Client: My target is a Staphylococcus phage protein: MKNETLVIQIQDRRYFEETDELGRNYIGYSPDLSDEQIYEAARGFWSLNPSRVFQIDRIFVVYNDRIVLEANLTGLQRIHNGRYYFTGDIINNSEYVGKNIRLNKSQNRVNYIDTLELEDRIY
My starting minibinder is: DAEIDRAFRDLARRLLAAQDAGAVVTVAQLRRLFRLMRRLARTGKLTPERRREIEQVFGWPAEGNEEMRRLLAQ

Predicted complex (target, then binder):
Amino acid sequence: MKNETLVIQIQDRRYFEETDELGRNYIGYSPDLSDEQIYEAARGFWSLNPSRVFQIDRIFVVYNDRIVLEANLTGLQRIHNGRYYFTGDIINNSEYVGKNIRLNKSQNRVNYIDTLELEDRIY
Amino acid sequence: DAEIDRAFRDLARRLLAAQDAGAVVTVAQLRRLFRLMRRLARTGKLTPERRREIEQVFGWPAEGNEEMRRLLAQ
Repeated sequence: MKNETLVIQIQDRRYFEETDELGRNYIGYSPDLSDEQIYEAARGFWSLNPSRVFQIDRIFVVYNDRIVLEANLTGLQRIHNGRYYFTGDIINNSEYVGKNIRLNKSQNRVNYIDTLELEDRIY
Repeated sequence: DAEIDRAFRDLARRLLAAQDAGAVVTVAQLRRLFRLMRRLARTGKLTPERRREIEQVFGWPAEGNEEMRRLLAQ
């Protein structure tokens, strides 16, 4: 069975007047966030492919080609029309957090990348 | 086989209820349902009703996901 890494690219922290289903009025990353705050910012919602959840063995949250969080995928909460929030366990003392990751140029913020192939892209 | 079918039906119905309630469905539960589905498929016991249930749990169209078809063929 092929193991994949779910790579989620987040942008700069932005604030909005309205809140989402999780009560958040923000999206994105800033340098002072704790791991828990990065996790909450990255949870969704995303257009996830449920058929891929069987093959996901880790999640990388990426900001400006840098890995800022590693987590396991533990669950999904479906909102509607293929949109999900994920739940996960944050990996403490990750050997990958803080490293750079070379990603193919893509418009997608959510990517499923072969875990072994991805190792060659982490530096 | 009757035990596998009952386990599949019970789990699928529980997961559908959780989704309808907006609750979290765990990856472990989804993987267990997939394993039960594979057992039924390999023995020729994956009925159309059971297919529809798993399609509803995963939110797939009636034609099914191409990835699911590939996994079942293994």
Where do they meet?

Consultant: The site spans the target's P50 to Q55 helix, adjoining loops, and strand residues L73 to R78, Y84 and T87. Binder V25 and V27 form backbone hydrogen bonds with target L76 and T74, while binder L30, R31, F34 and F58 face the helix. All structures and binding changes here come from computational prediction, not measurement.

Client: What happens to affinity with E67A in the binder?

Consultant: Predicted affinity holds steady, and the start remains the incumbent, our best design so far. In helix 4, E67 only grazes target Q55, and alanine only grazes target S51, so this side chain seems to contribute little.

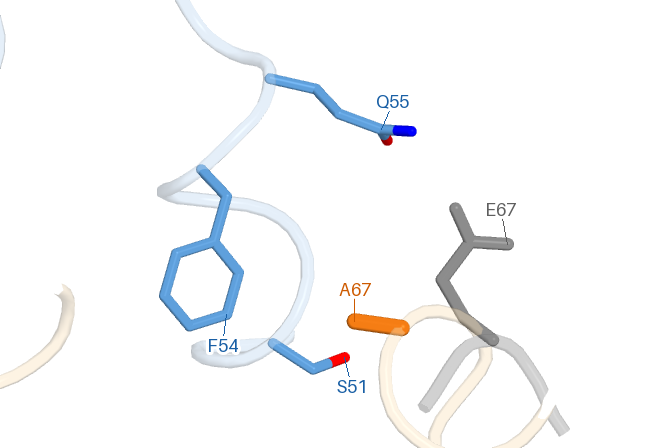
E67A, old side chain gray and new orange, with target S51, F54 and Q55 in blue. Throughout, dashed lines are the polar contacts of just the one model drawn; only those that persist from model to model count as bonds in the text.

Client: How would binding shift with P61G?

Consultant: It is predicted to strengthen greatly, making this mutant the incumbent. Neither loop residue keeps contact with the target. However, binder V27 and L30 now meet target F54, and binder R31 forms a salt bridge with target D57. Glycine's flexibility may let the binder settle better.

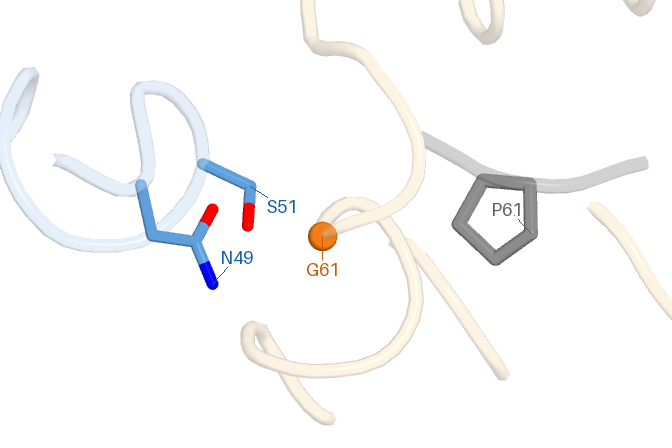
P61G, with the old binder overlaid on the new pose, and target N49 and S51.

Client: How does R31Y compare with the incumbent?

Consultant: It probably underperforms by far. From helix 2, arginine lies against target F54 and Q55, hydrogen-bonds to the F54 and I56 backbones, and pairs with D57. Tyrosine keeps only the F54 packing, which binder V27 loses. Arginine's charge and hydrogen bonding appear important here.

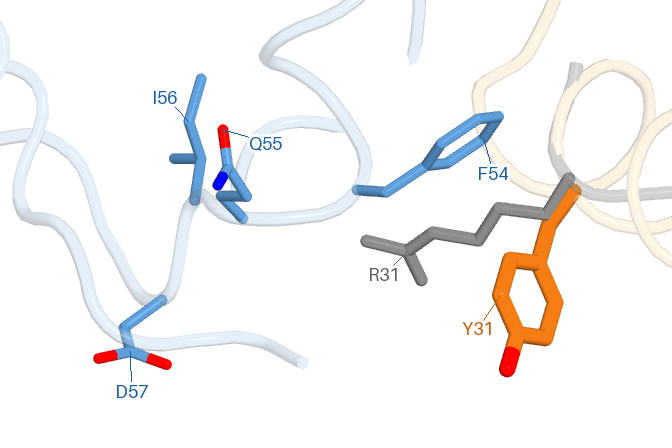
R31Y with target F54, Q55, I56 and D57.

Client: Briefly, V27T+F58I and binding?

Consultant: A large predicted loss. In helix 2, threonine adds a hydrogen bond to target T74's backbone but loses F54. In helix 3, isoleucine keeps target P50 but gives up S51 and F54. Reduced cover of that ring may explain it, though neither change is isolated.

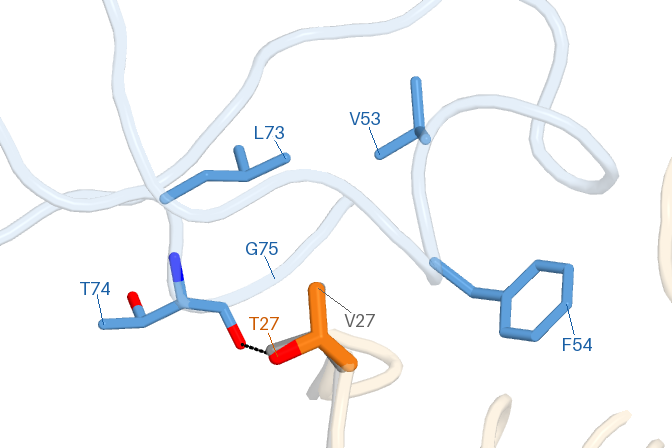
V27T with target F54, L73 and T74.

Client: Does V24L+M68Q leave binding intact?

Consultant: No, predicted binding weakens. Leucine in the binder loop adds target G75 and L76 to valine's Q77 and T87 contacts. Glutamine in helix 4 loses methionine's hold on target S51 and F54, which may outweigh that gain.

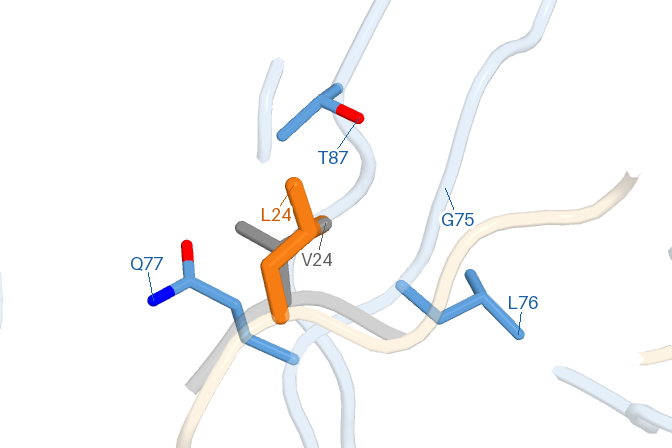
V24L with target G75, L76, Q77 and T87.

Client: What does V24E+E63P do to affinity?

Consultant: Predicted affinity falls sharply. Glutamate trades target Q77 for G75 and adds a hydrogen bond to T87. Binder position 63 has no stable contact either way. Partly burying a charge or stiffening a loop with proline could be responsible.

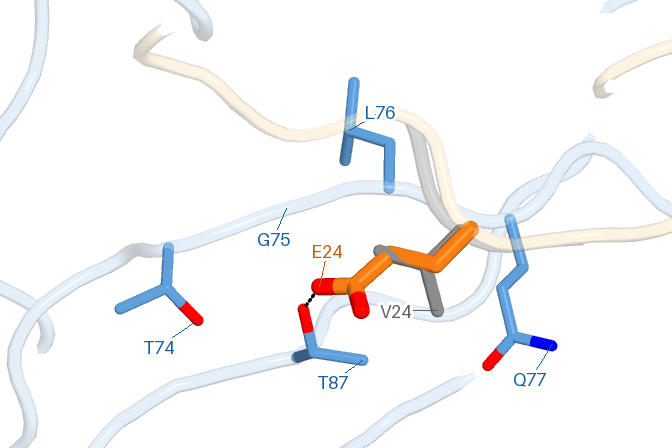
V24E with target G75, Q77 and T87.

Client: How would binding respond to Q19E+G61Y?

Consultant: It is expected to weaken greatly. In helix 1, glutamate replaces packing against target R78 with a salt bridge, while tyrosine reaches target P50 where glycine touched nothing steadily. The pose shifts, and binder R31 loses its bonds to target I56 and D57, perhaps costing more than the new contacts return.

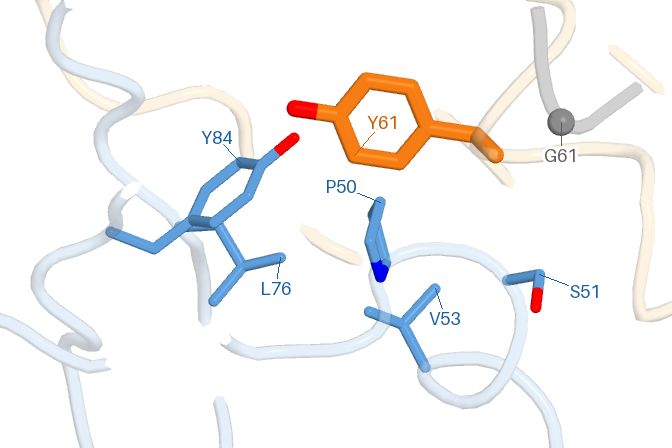
G61Y, with the old binder overlaid on the new pose, and target P50, S51 and Y84.

Client: How does V27Q+G61I fare against the incumbent?

Consultant: It probably does far worse. No reliable pose emerges, so the new contacts are unknown. Glutamine may be too polar for valine's place beside target F54 and L73, or isoleucine may restrict the binder loop.

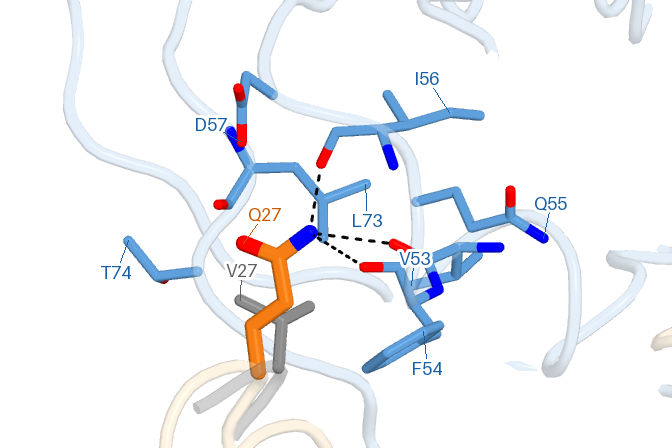
V27Q with target V53, F54, L73 and T74.

Client: In short, Q19F+V27L?

Consultant: Predicted binding improves, and both changes join P61G in the incumbent. Glutamine touched only target R78, whereas phenylalanine also reaches L76 and Y84. Leucine keeps valine's contacts and adds target G75. The backbones of binder Q56 and V57 now bond to target R78, although binder R31 releases target I56. Fuller hydrophobic packing plausibly helps, but the credit cannot be divided.

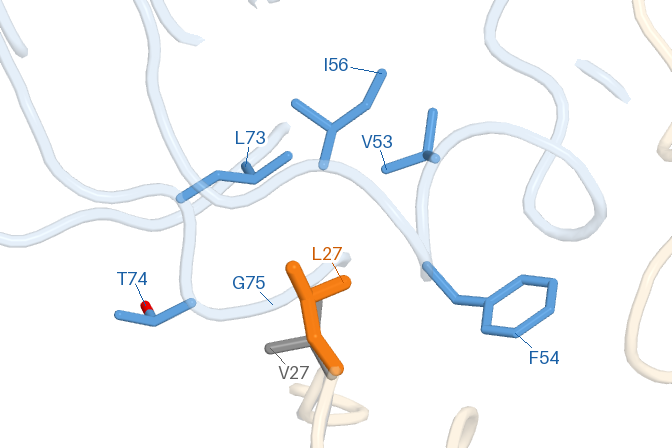
V27L with target F54, L73, T74 and G75.

Client: Does L16V+G22Y preserve binding?

Consultant: No, modelled binding suffers badly. Position 16 in helix 1 just brushes target R78 either way. In the loop, tyrosine keeps glycine's backbone bond to target Q77 and adds I79. Binder L27, L30 and N65 lose target G75, F54 and Q55 respectively, suggesting a poorer overall fit.

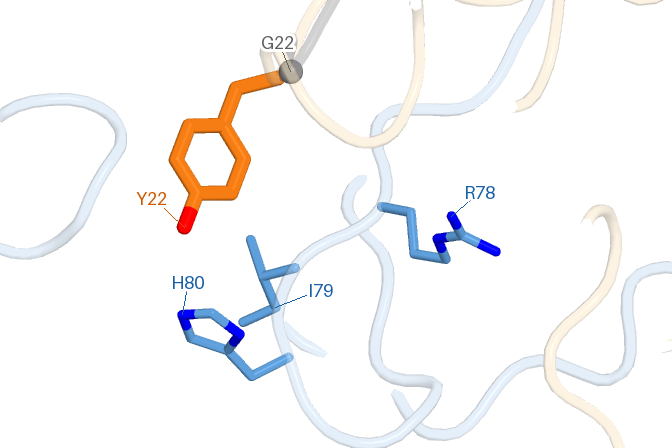
G22Y with target R78, I79 and H80.

Client: Where does affinity go with F19D?

Consultant: It drops steeply in the prediction, with no dependable pose. Aspartate might seem a partner for target R78, but it removes the ring lying against L76, R78 and Y84. That patch apparently prefers nonpolar bulk to a countercharge.

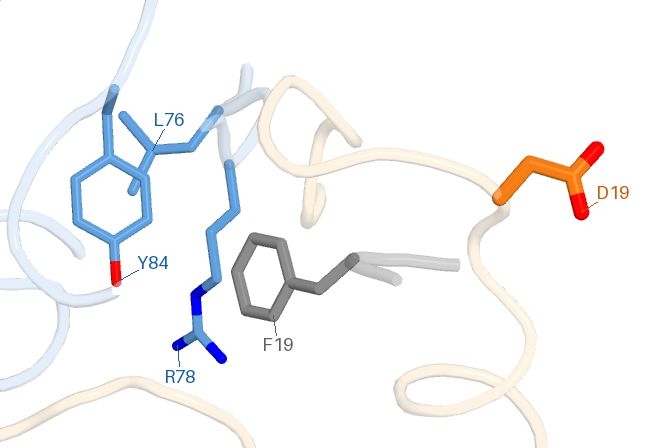
F19D overlaid on the earlier design's pose, with target L76, R78 and Y84.

Client: How would F19A+F58M shift binding?

Consultant: Much weaker binding is predicted. Alanine loses target L76 and Y84 and scarcely reaches R78. Methionine keeps target P50 and F54 and gains a backbone bond to Y84, but loses the packing and backbone bond with S51. A new salt bridge from binder D20 to target R78 seemingly cannot compensate for the missing rings.

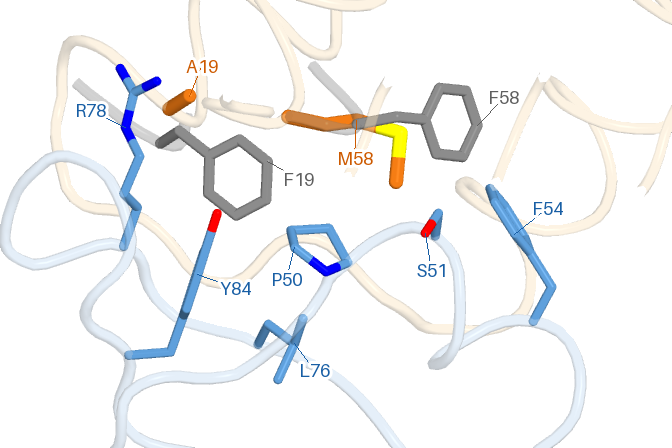
F19A+F58M with target P50, S51, F54, L76, R78 and Y84.

Client: How does Q56E+F58L measure up to the incumbent?

Consultant: It probably falls far short. Position 56 in helix 3 keeps its backbone bond to target R78. Leucine still touches target P50 and S51 but loses F54 and the S51 backbone bond. That points toward the lost ring, though the added charge could also matter.

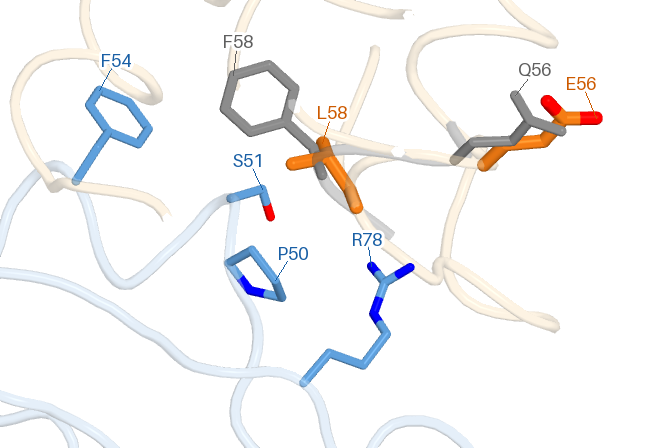
Q56E+F58L with target P50, S51, F54 and R78.

Client: Briefly, E63D+N65Y?

Consultant: Predicted binding is severely impaired. In the binder loop, N65 nestles against target S51 and hydrogen-bonds to its backbone and to Q55; tyrosine keeps none of this. Aspartate loses only glutamate's glancing contact with target N49 and S51.

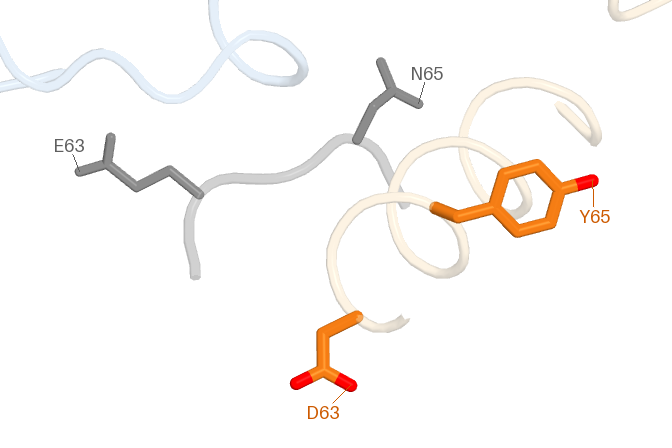
E63D+N65Y, with the old binder overlaid on the new pose and no target residue close enough to draw.

Client: Is binding intact with L27M+F34Q?

Consultant: No, it is predicted to weaken. In helix 2, methionine swaps target G75 for V53, and glutamine touches target F54 as phenylalanine did. The pose shifts: binder E67 and L71 gain contacts, while binder Q56, N65 and M68 lose some. These exchanges give no clear cause.

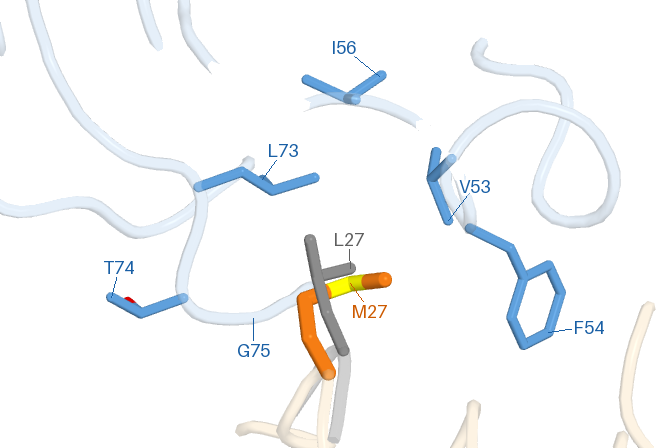
L27M with target V53, F54, L73 and G75.

Client: What happens to affinity with N65F?

Consultant: Computed affinity falls heavily. Phenylalanine cannot supply asparagine's side-chain hydrogen bonds to target S51 and Q55, and finds no lasting contact. Binder L27 also loses target G75, and binder L30 loses target F54. This lone change suggests that losing asparagine also hurt E63D+N65Y.

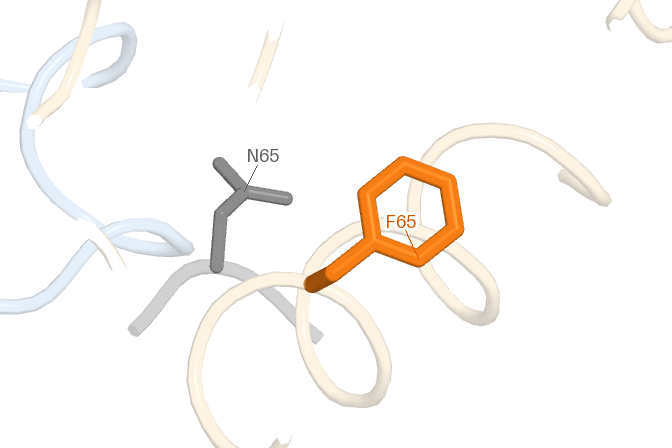
N65F, with the old binder overlaid on the new pose and no target residue close enough to draw.

Client: Which design comes out best?

Consultant: P61G+Q19F+V27L, predicted to bind far better than the start, with a confidently modelled interface: DAEIDRAFRDLARRLLAAFDAGAVVTLAQLRRLFRLMRRLARTGKLTPERRREIEQVFGWGAEGNEEMRRLLAQ

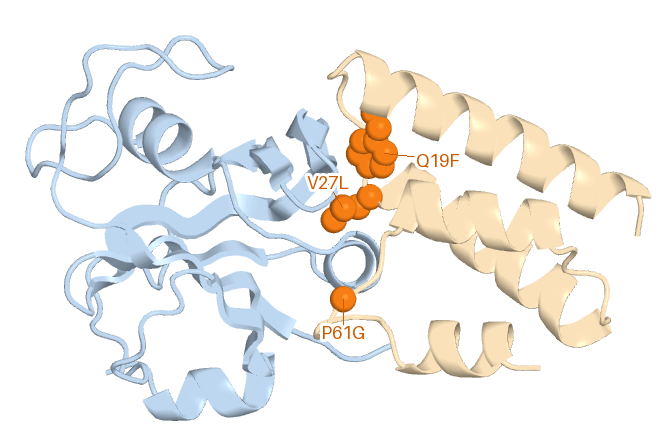
The final complex, target pale blue and binder pale orange, with side chains that differ from the start as orange spheres.

Client: What does this target want from a binder?

Consultant: The predictions favor hydrophobic cover for target F54, supplied by binder L27, L30, F34, F58 and M68, and an aromatic ring at binder position 19 against target L76, R78 and Y84. Binder V25 and L27 pair with the target strand through their backbones, with a compact valine alongside at 24. The favored polar side chains are arginine at 31 and asparagine at 65, both hydrogen-bonding to the target helix. Glycine suits position 61, apparently indirectly.

They argue against aspartate at 19, tyrosine at 31 and aromatics at 65. Less certainly, because those changes came paired, they disfavor polar replacements around target F54, losing the ring at binder 58, and bulk at binder 22 or 61. A new salt bridge is no promise of better predicted binding when existing contacts are lost along with it.